Interviewer: The target is a bacterial DUF4186 domain-containing protein: MDQLFAALAKSTFRGKFHLRAKDLHYLHTKGLPVMREHAADFVGKRLAGAVIANDGKQTPYAGHPVFVAQHATACCCRGCLQKWHGIAQGRLLSNEEQHYIVEVLMRWLNQELSRPSNQGRVRYE

The starting nanobody, numbered sequentially along its chain, is: QVQLVESGGGVVQPGRSLRLSCAASGFTFSPYYWGWYRQAPGKQRELVASIHEGLGLINYADSVKGRFTISRDNSKNTMYLQMNSLKPEDTAVYYCATGLIGNPYPDFYWGQGTQVTVSS

Computed backbone of the complex, before any changes:
Amino acid sequence: MDQLFAALAKSTFRGKFHLRAKDLHYLHTKGLPVMREHAADFVGKRLAGAVIANDGKQTPYAGHPVFVAQHATACCCRGCLQKWHGIAQGRLLSNEEQHYIVEVLMRWLNQELSRPSNQGRVRYE
Amino acid sequence: QVQLVESGGGVVQPGRSLRLSCAASGFTFSPYYWGWYRQAPGKQRELVASIHEGLGLINYADSVKGRFTISRDNSKNTMYLQMNSLKPEDTAVYYCATGLIGNPYPDFYWGQGTQVTVSS
């Protein structure tokens, strides 16, 4: 996983995604354990299927911290999962693959929380 | 196998105090995250207080600030919630959660819950 995150850091497109103030507020309000539950739900409902209509467009760019994490880590569609994570398209994601994807998302969220710009204050209201 | 056991719940009158404990066992890594959640009937589970050890952050829900204090004793792998000035709206099942240090993948473990009832 360290090699994946090193590669993501070199990507101009992936490196631009960061949590905004609303996302940080939501994350702090819900807590990391609940964020993991939401991530597992989104992965299971939106990504796990063998055939997905509009693959490449099914993950919103905003509206939840997990959506931002999905774009930042290339876990936003089955095409990206194949390209970046070596997870083949055209079949159901196994429970192990879904767990792996959730772990990638949670690592990115923790990394965002550790950024100096995010540690002192969460703007809100 | 990781186990979390909450204790210290009960029935108390408004204005009184309770101290909840969450004892964690069955792991070889240190906790990096401690959280207290609560869930009242018909409501969603809400975060009450948390400690993020890696970031040095303690967080409280607005509804409990100034009344509740989260703490932990890492030598005992135990987290506490001191609940002062209890109100009927604090009535809920209280759950503890912990995240363990590992290969940067946060796994979270949950307790079974302890009931807190605030009524006259």

Designer: Every structure and effect on binding here is a computed estimate, not a measurement.

Interviewer: Following L57G/D107S, how does the binder compare with the starting template?

Designer: It is predicted to bind far worse. Binder D107 forms a salt bridge with target R36, while L57 only grazes target Q119. The variant has no reliable pose, so losing the charge pair is just one possible cause.

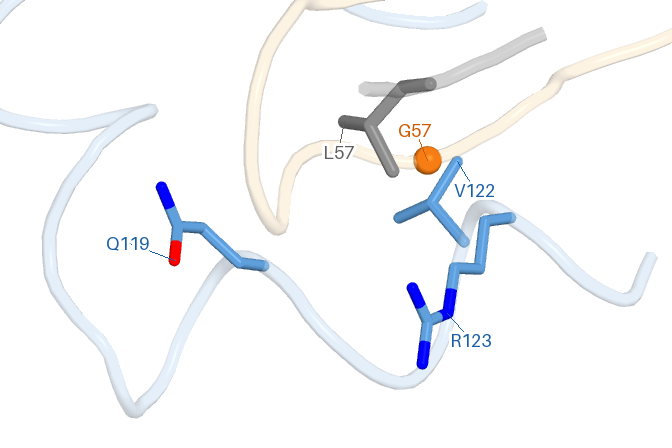
L57G beside target Q119, V122 and R123, with the old side chain gray, the new orange and target residues blue. Each close-up shows one of several predicted models, with close polar atoms joined by dashes; the discussion ignores those that don't recur across predictions.

Interviewer: Does Y33F/L55I tighten or loosen the modelled complex?

Designer: It loosens it greatly, leaving no dependable predicted pose. In the template, Y33 rests against target L32 and P33, and L55 against target L113 and S114. One substitution removes a hydroxyl and the other moves a branch point; either could be responsible.

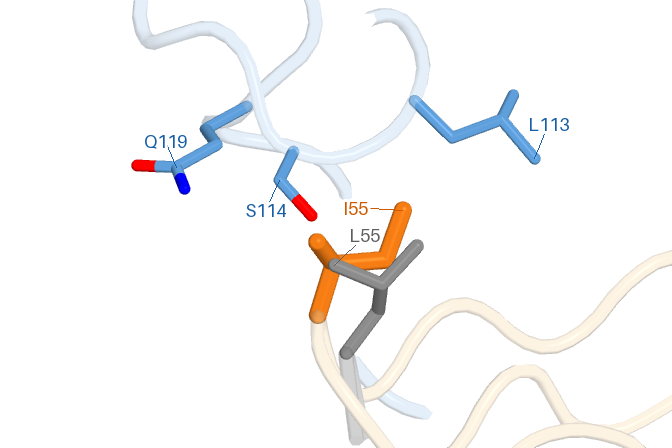
L55I with target L113, S114 and Q119.

Interviewer: Would you expect Y105S/P106G to help the binder engage?

Designer: Yes, it should help, and this design becomes the template. Before, binder Y105 and P106 merely brush target E103 and R36, respectively. Now both positions make backbone hydrogen bonds to R36. Glycine has flexibility and an amide hydrogen that proline lacks, which may let CDR3 settle against the arginine, though serine could contribute too.

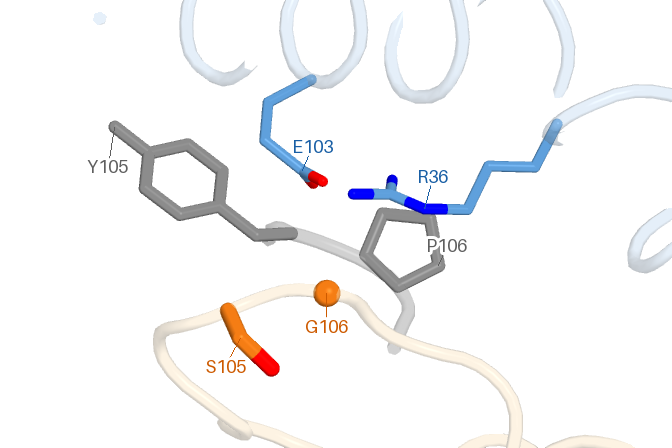
Y105S/P106G with target R36 and E103.

Interviewer: How does H52M compare with that template?

Designer: Predicted binding is far worse. Binder H52 hydrogen-bonds to target N110, and with methionine the binder cannot be placed with confidence. A flexible thioether is probably a poor replacement for a polar ring.

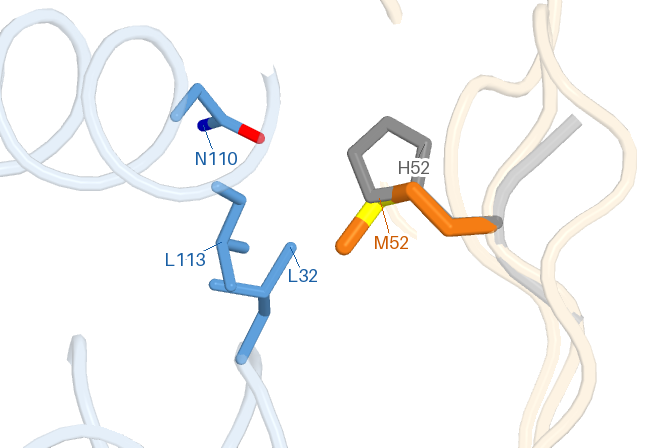
H52M with target L32, N110 and L113.

Interviewer: Does G56I/D107E tighten or loosen the complex?

Designer: It tightens the modelled complex, and both substitutions carry forward. Binder G56 skims target V122, R123 and Y124, whereas I56 has no lasting contact. D107's salt bridge to target R36 gives way to E107's faint contact with target R36 and H99. These contacts don't explain the gain.

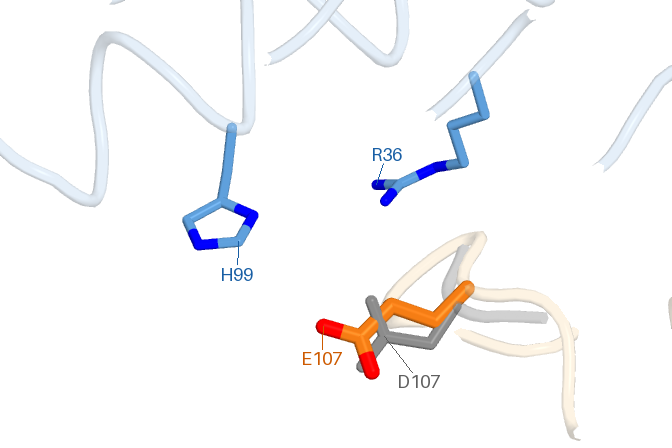
D107E with target R36 and H99.

Interviewer: Should S105Y help engagement?

Designer: Yes, it is predicted to help, and it joins the template. Serine's backbone bond to target R36 is traded for a tyrosine lying across target E103, M106, R107 and N110. Binder E107 also settles against R36, although Y33 loses a hydrogen bond to the backbone of target L32. Tyrosine at 105 makes little contact in the starting design, so the intervening substitutions may let its broad ring reach this helix.

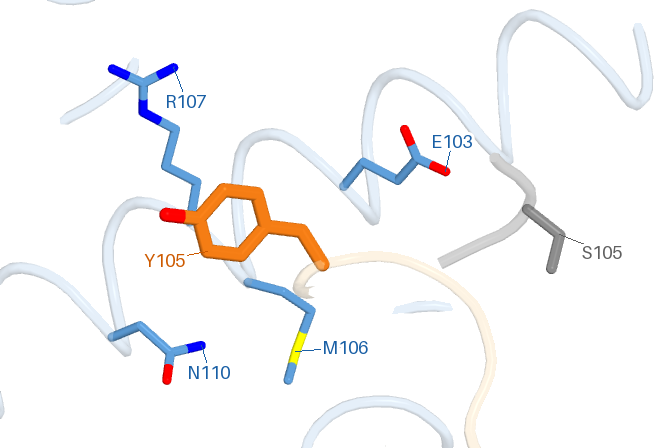
S105Y with target E103, M106, R107 and N110.

Interviewer: Following Y33H, how does the binder compare?

Designer: It is expected to bind far worse, and no trustworthy pose emerges. Binder Y33 covers target L32 and P33, a nonpolar patch that the smaller, more polar histidine may suit poorly.

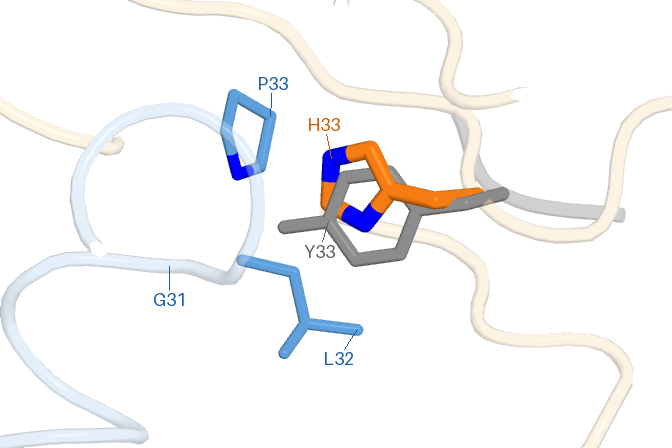
Y33H with target G31, L32 and P33.

Interviewer: Is the complex tighter or looser with Y33S/I58A?

Designer: Much looser in the prediction, with no clear placement. Serine removes the ring that meets target L32 and P33, while binder I58 has only a glancing contact with target Y124 to lose. That points toward position 33, without separating the two effects.

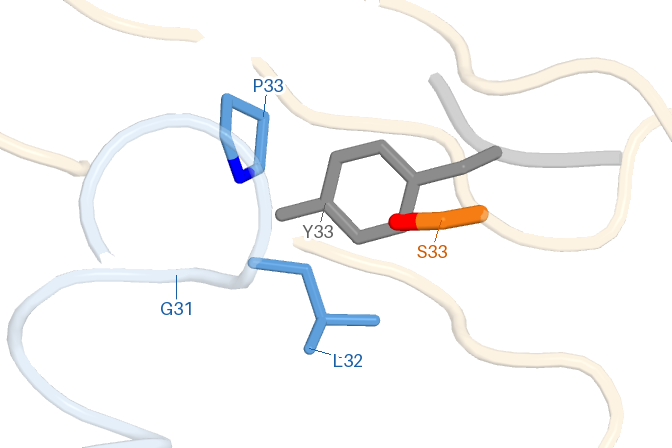
Y33S with target G31, L32 and P33.

Interviewer: Would you expect F108T to help?

Designer: No, I would expect it to hinder engagement severely. Binder F108 contacts target L32, P33, R36 and M106, and threonine keeps only P33 and R36. Binder Y105 picks up target M1 but loses N110, and E107 comes off target R36. A short polar side chain apparently cannot span this largely hydrophobic site.

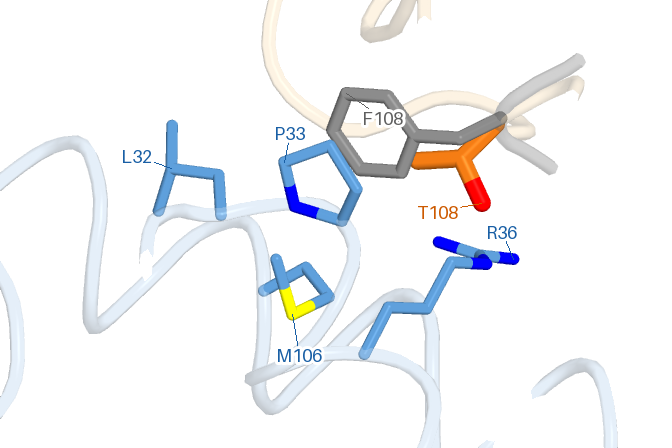
F108T with target L32, P33, R36 and M106.

Interviewer: How does A97L/F108D compare with the template?

Designer: Its computed binding is far worse, and its pose is uncertain. Binder A97 sits against target P33, where leucine may be too bulky. Aspartate at 108 would put a charge beside target L32 and M106, a cost that nearby R36 may not repay.

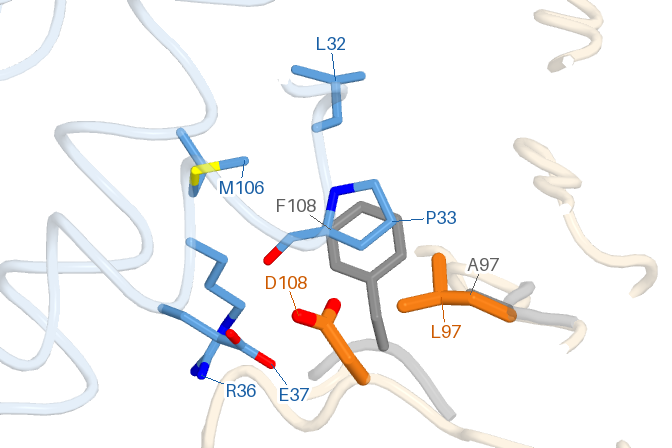
A97L/F108D with target L32, P33, R36, E37 and M106.

Interviewer: Does N103E/Y105G tighten or loosen the complex?

Designer: It loosens the modelled complex. Binder N103 lightly touches target E103, while the new glutamate holds no steady contact, perhaps because like charges repel. G105 makes backbone hydrogen bonds to target R36 and E103 but gives up the tyrosine's packing along the helix. Either change could account for the decline.

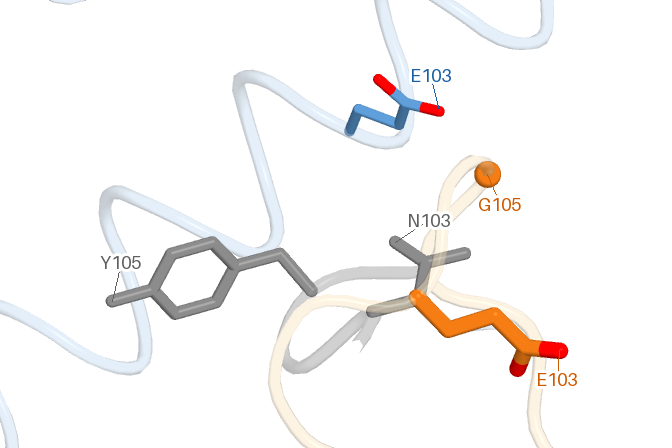
Binder N103E/Y105G with target E103.

Interviewer: Is L55I/F108W likely to help the binder engage?

Designer: No, it is predicted to hinder it greatly, with no convincing pose. Isoleucine branches closer to the backbone, which may spoil L55's fit against target L113 and S114. Tryptophan may be too large for F108's place among target L32, P33, R36 and M106.

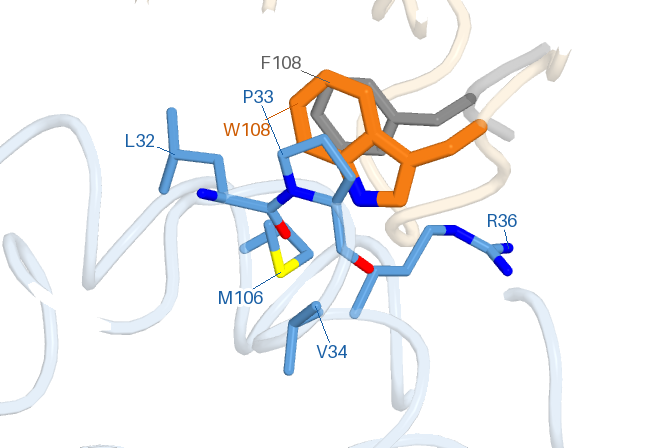
F108W with target L32, P33, V34, R36 and M106.

Interviewer: Following Y32R/F108W, how does binding compare?

Designer: It is predicted to be far worse, and the binder's position is unresolved. Binder Y32 hardly reaches target N110, whereas F108 is closely packed. I suspect the larger ring, but the added positive charge could also matter.

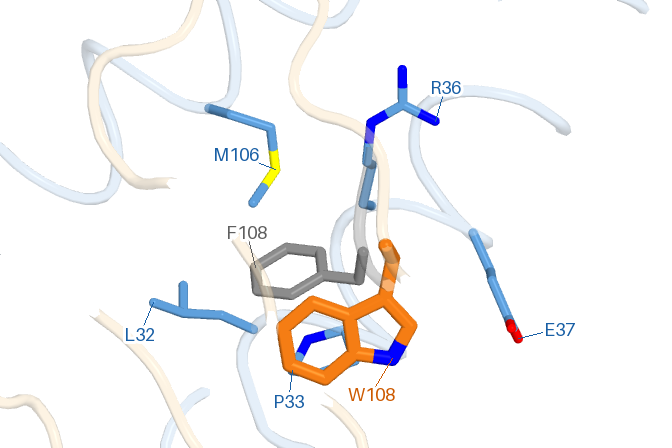
F108W with target L32, P33, R36, E37 and M106.

Interviewer: Does Y33N/L55T make the complex tighter or looser?

Designer: Far looser, as modelled, with no reliable new contacts to inspect. Smaller polar side chains replace the ring on target L32 and P33 and the leucine on target L113 and S114, plausibly weakening two packing sites at once.

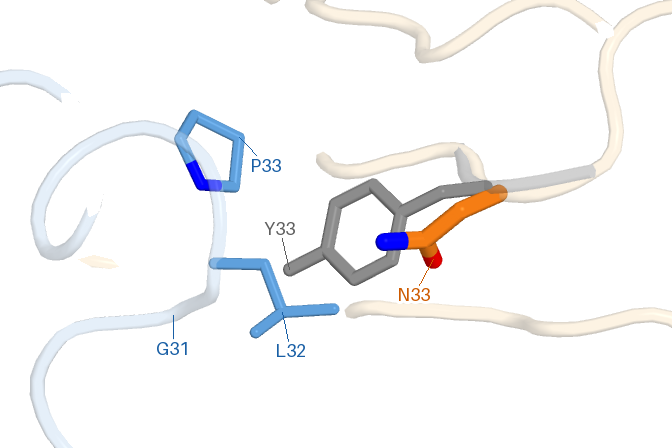
Y33N with target G31, L32 and P33.

Interviewer: Would L55T/F108L aid engagement?

Designer: No, the prediction is a large setback, without a settled pose. Threonine offers target L113 less nonpolar surface than L55 does. Leucine at 108 stays hydrophobic but lacks the flat ring that meets target P33 and R36. Neither substitution can be blamed alone.

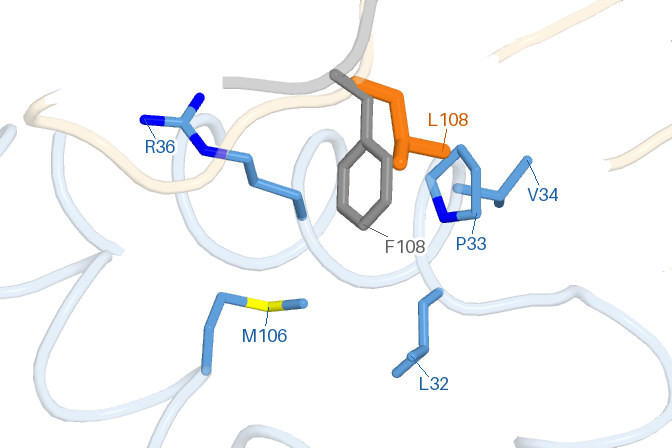
F108L with target L32, P33, V34, R36 and M106.

Interviewer: How does E107D/F108W fare against the template?

Designer: It is expected to bind far worse, and it has no credible pose. Binder E107 and F108 both lean on target R36. Aspartate at 107 is compatible with a defined pose in earlier designs, while every design with W108 lacks one. That implicates tryptophan, though it never appears alone.

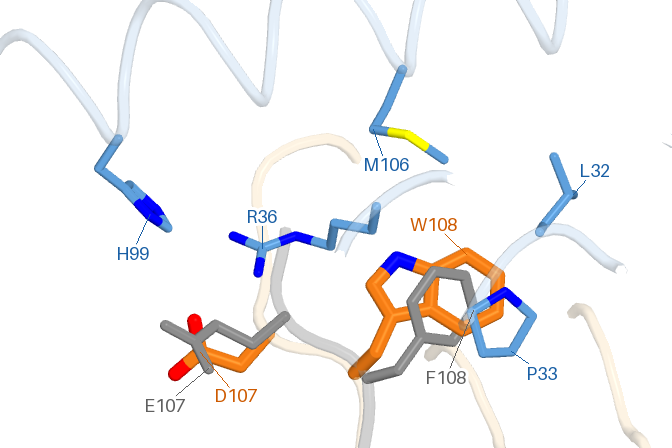
E107D/F108W with target L32, P33, R36, H99 and M106.

Interviewer: Does H52W tighten or loosen the complex?

Designer: It loosens the predicted complex, so the template stands. Histidine's hydrogen bond to target N110 is replaced by packing against target L32, N110 and L113. Binder Y33 regains its bond to the L32 backbone, while E107 loses its packing on target R36. The extra surface seems not to make up for the lost contacts.

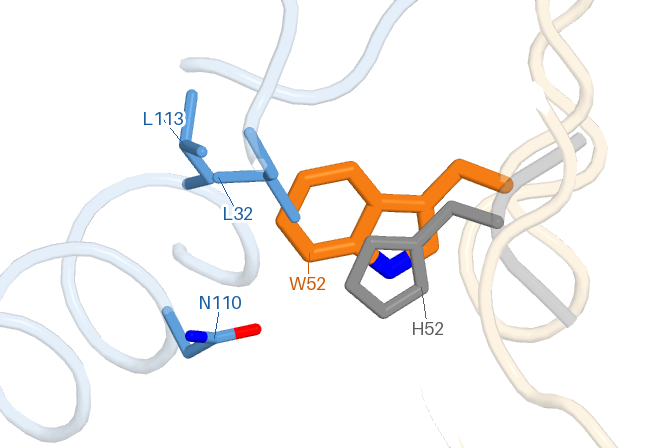
H52W with target L32, N110 and L113.

Interviewer: Which design ranks highest overall?

Designer: The one carrying G56I/P106G/D107E, with tyrosine back at 105: QVQLVESGGGVVQPGRSLRLSCAASGFTFSPYYWGWYRQAPGKQRELVASIHEGLILINYADSVKGRFTISRDNSKNTMYLQMNSLKPEDTAVYYCATGLIGNPYGEFYWGQGTQVTVSS

It is predicted to bind far better than the start, with moderate confidence in its interface.

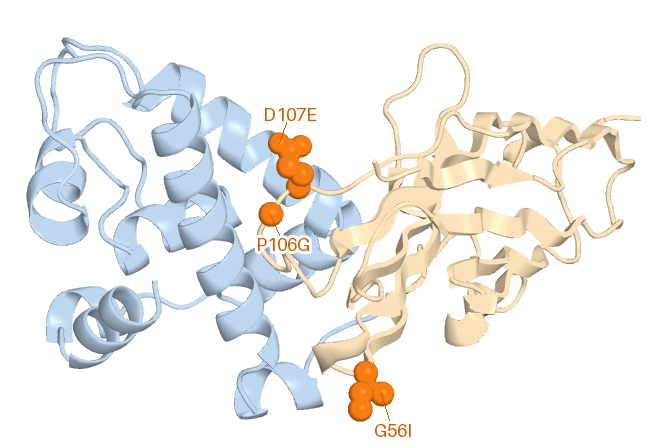
The whole final complex, target pale blue and binder pale orange, with side chains that differ from the start as orange spheres.

Interviewer: What does this target want from a binder?

Designer: The predictions favor nonpolar cover around target P33, supplied by binder Y33, Y37, A97, F108 and W110. They also favor tyrosine at 105 along the helix from target E103 to N110, followed by glycine at 106 and glutamate at 107 against target R36. Histidine at 52 supplies a hydrogen bond to target N110, and leucine at 55 fits against target L113 and S114.

Binder R45 pairs with target E37, L47 rests on target T29 and K30, and Y37 and N59 bond to the target backbone at K30 and H28, although no design varies these positions.

The predictions argue against smaller polar residues at 33 and 108, and against methionine or tryptophan at 52. Even conservative substitutions such as Y33F, L55I and F108W deserve caution, though the evidence against them comes only from paired changes.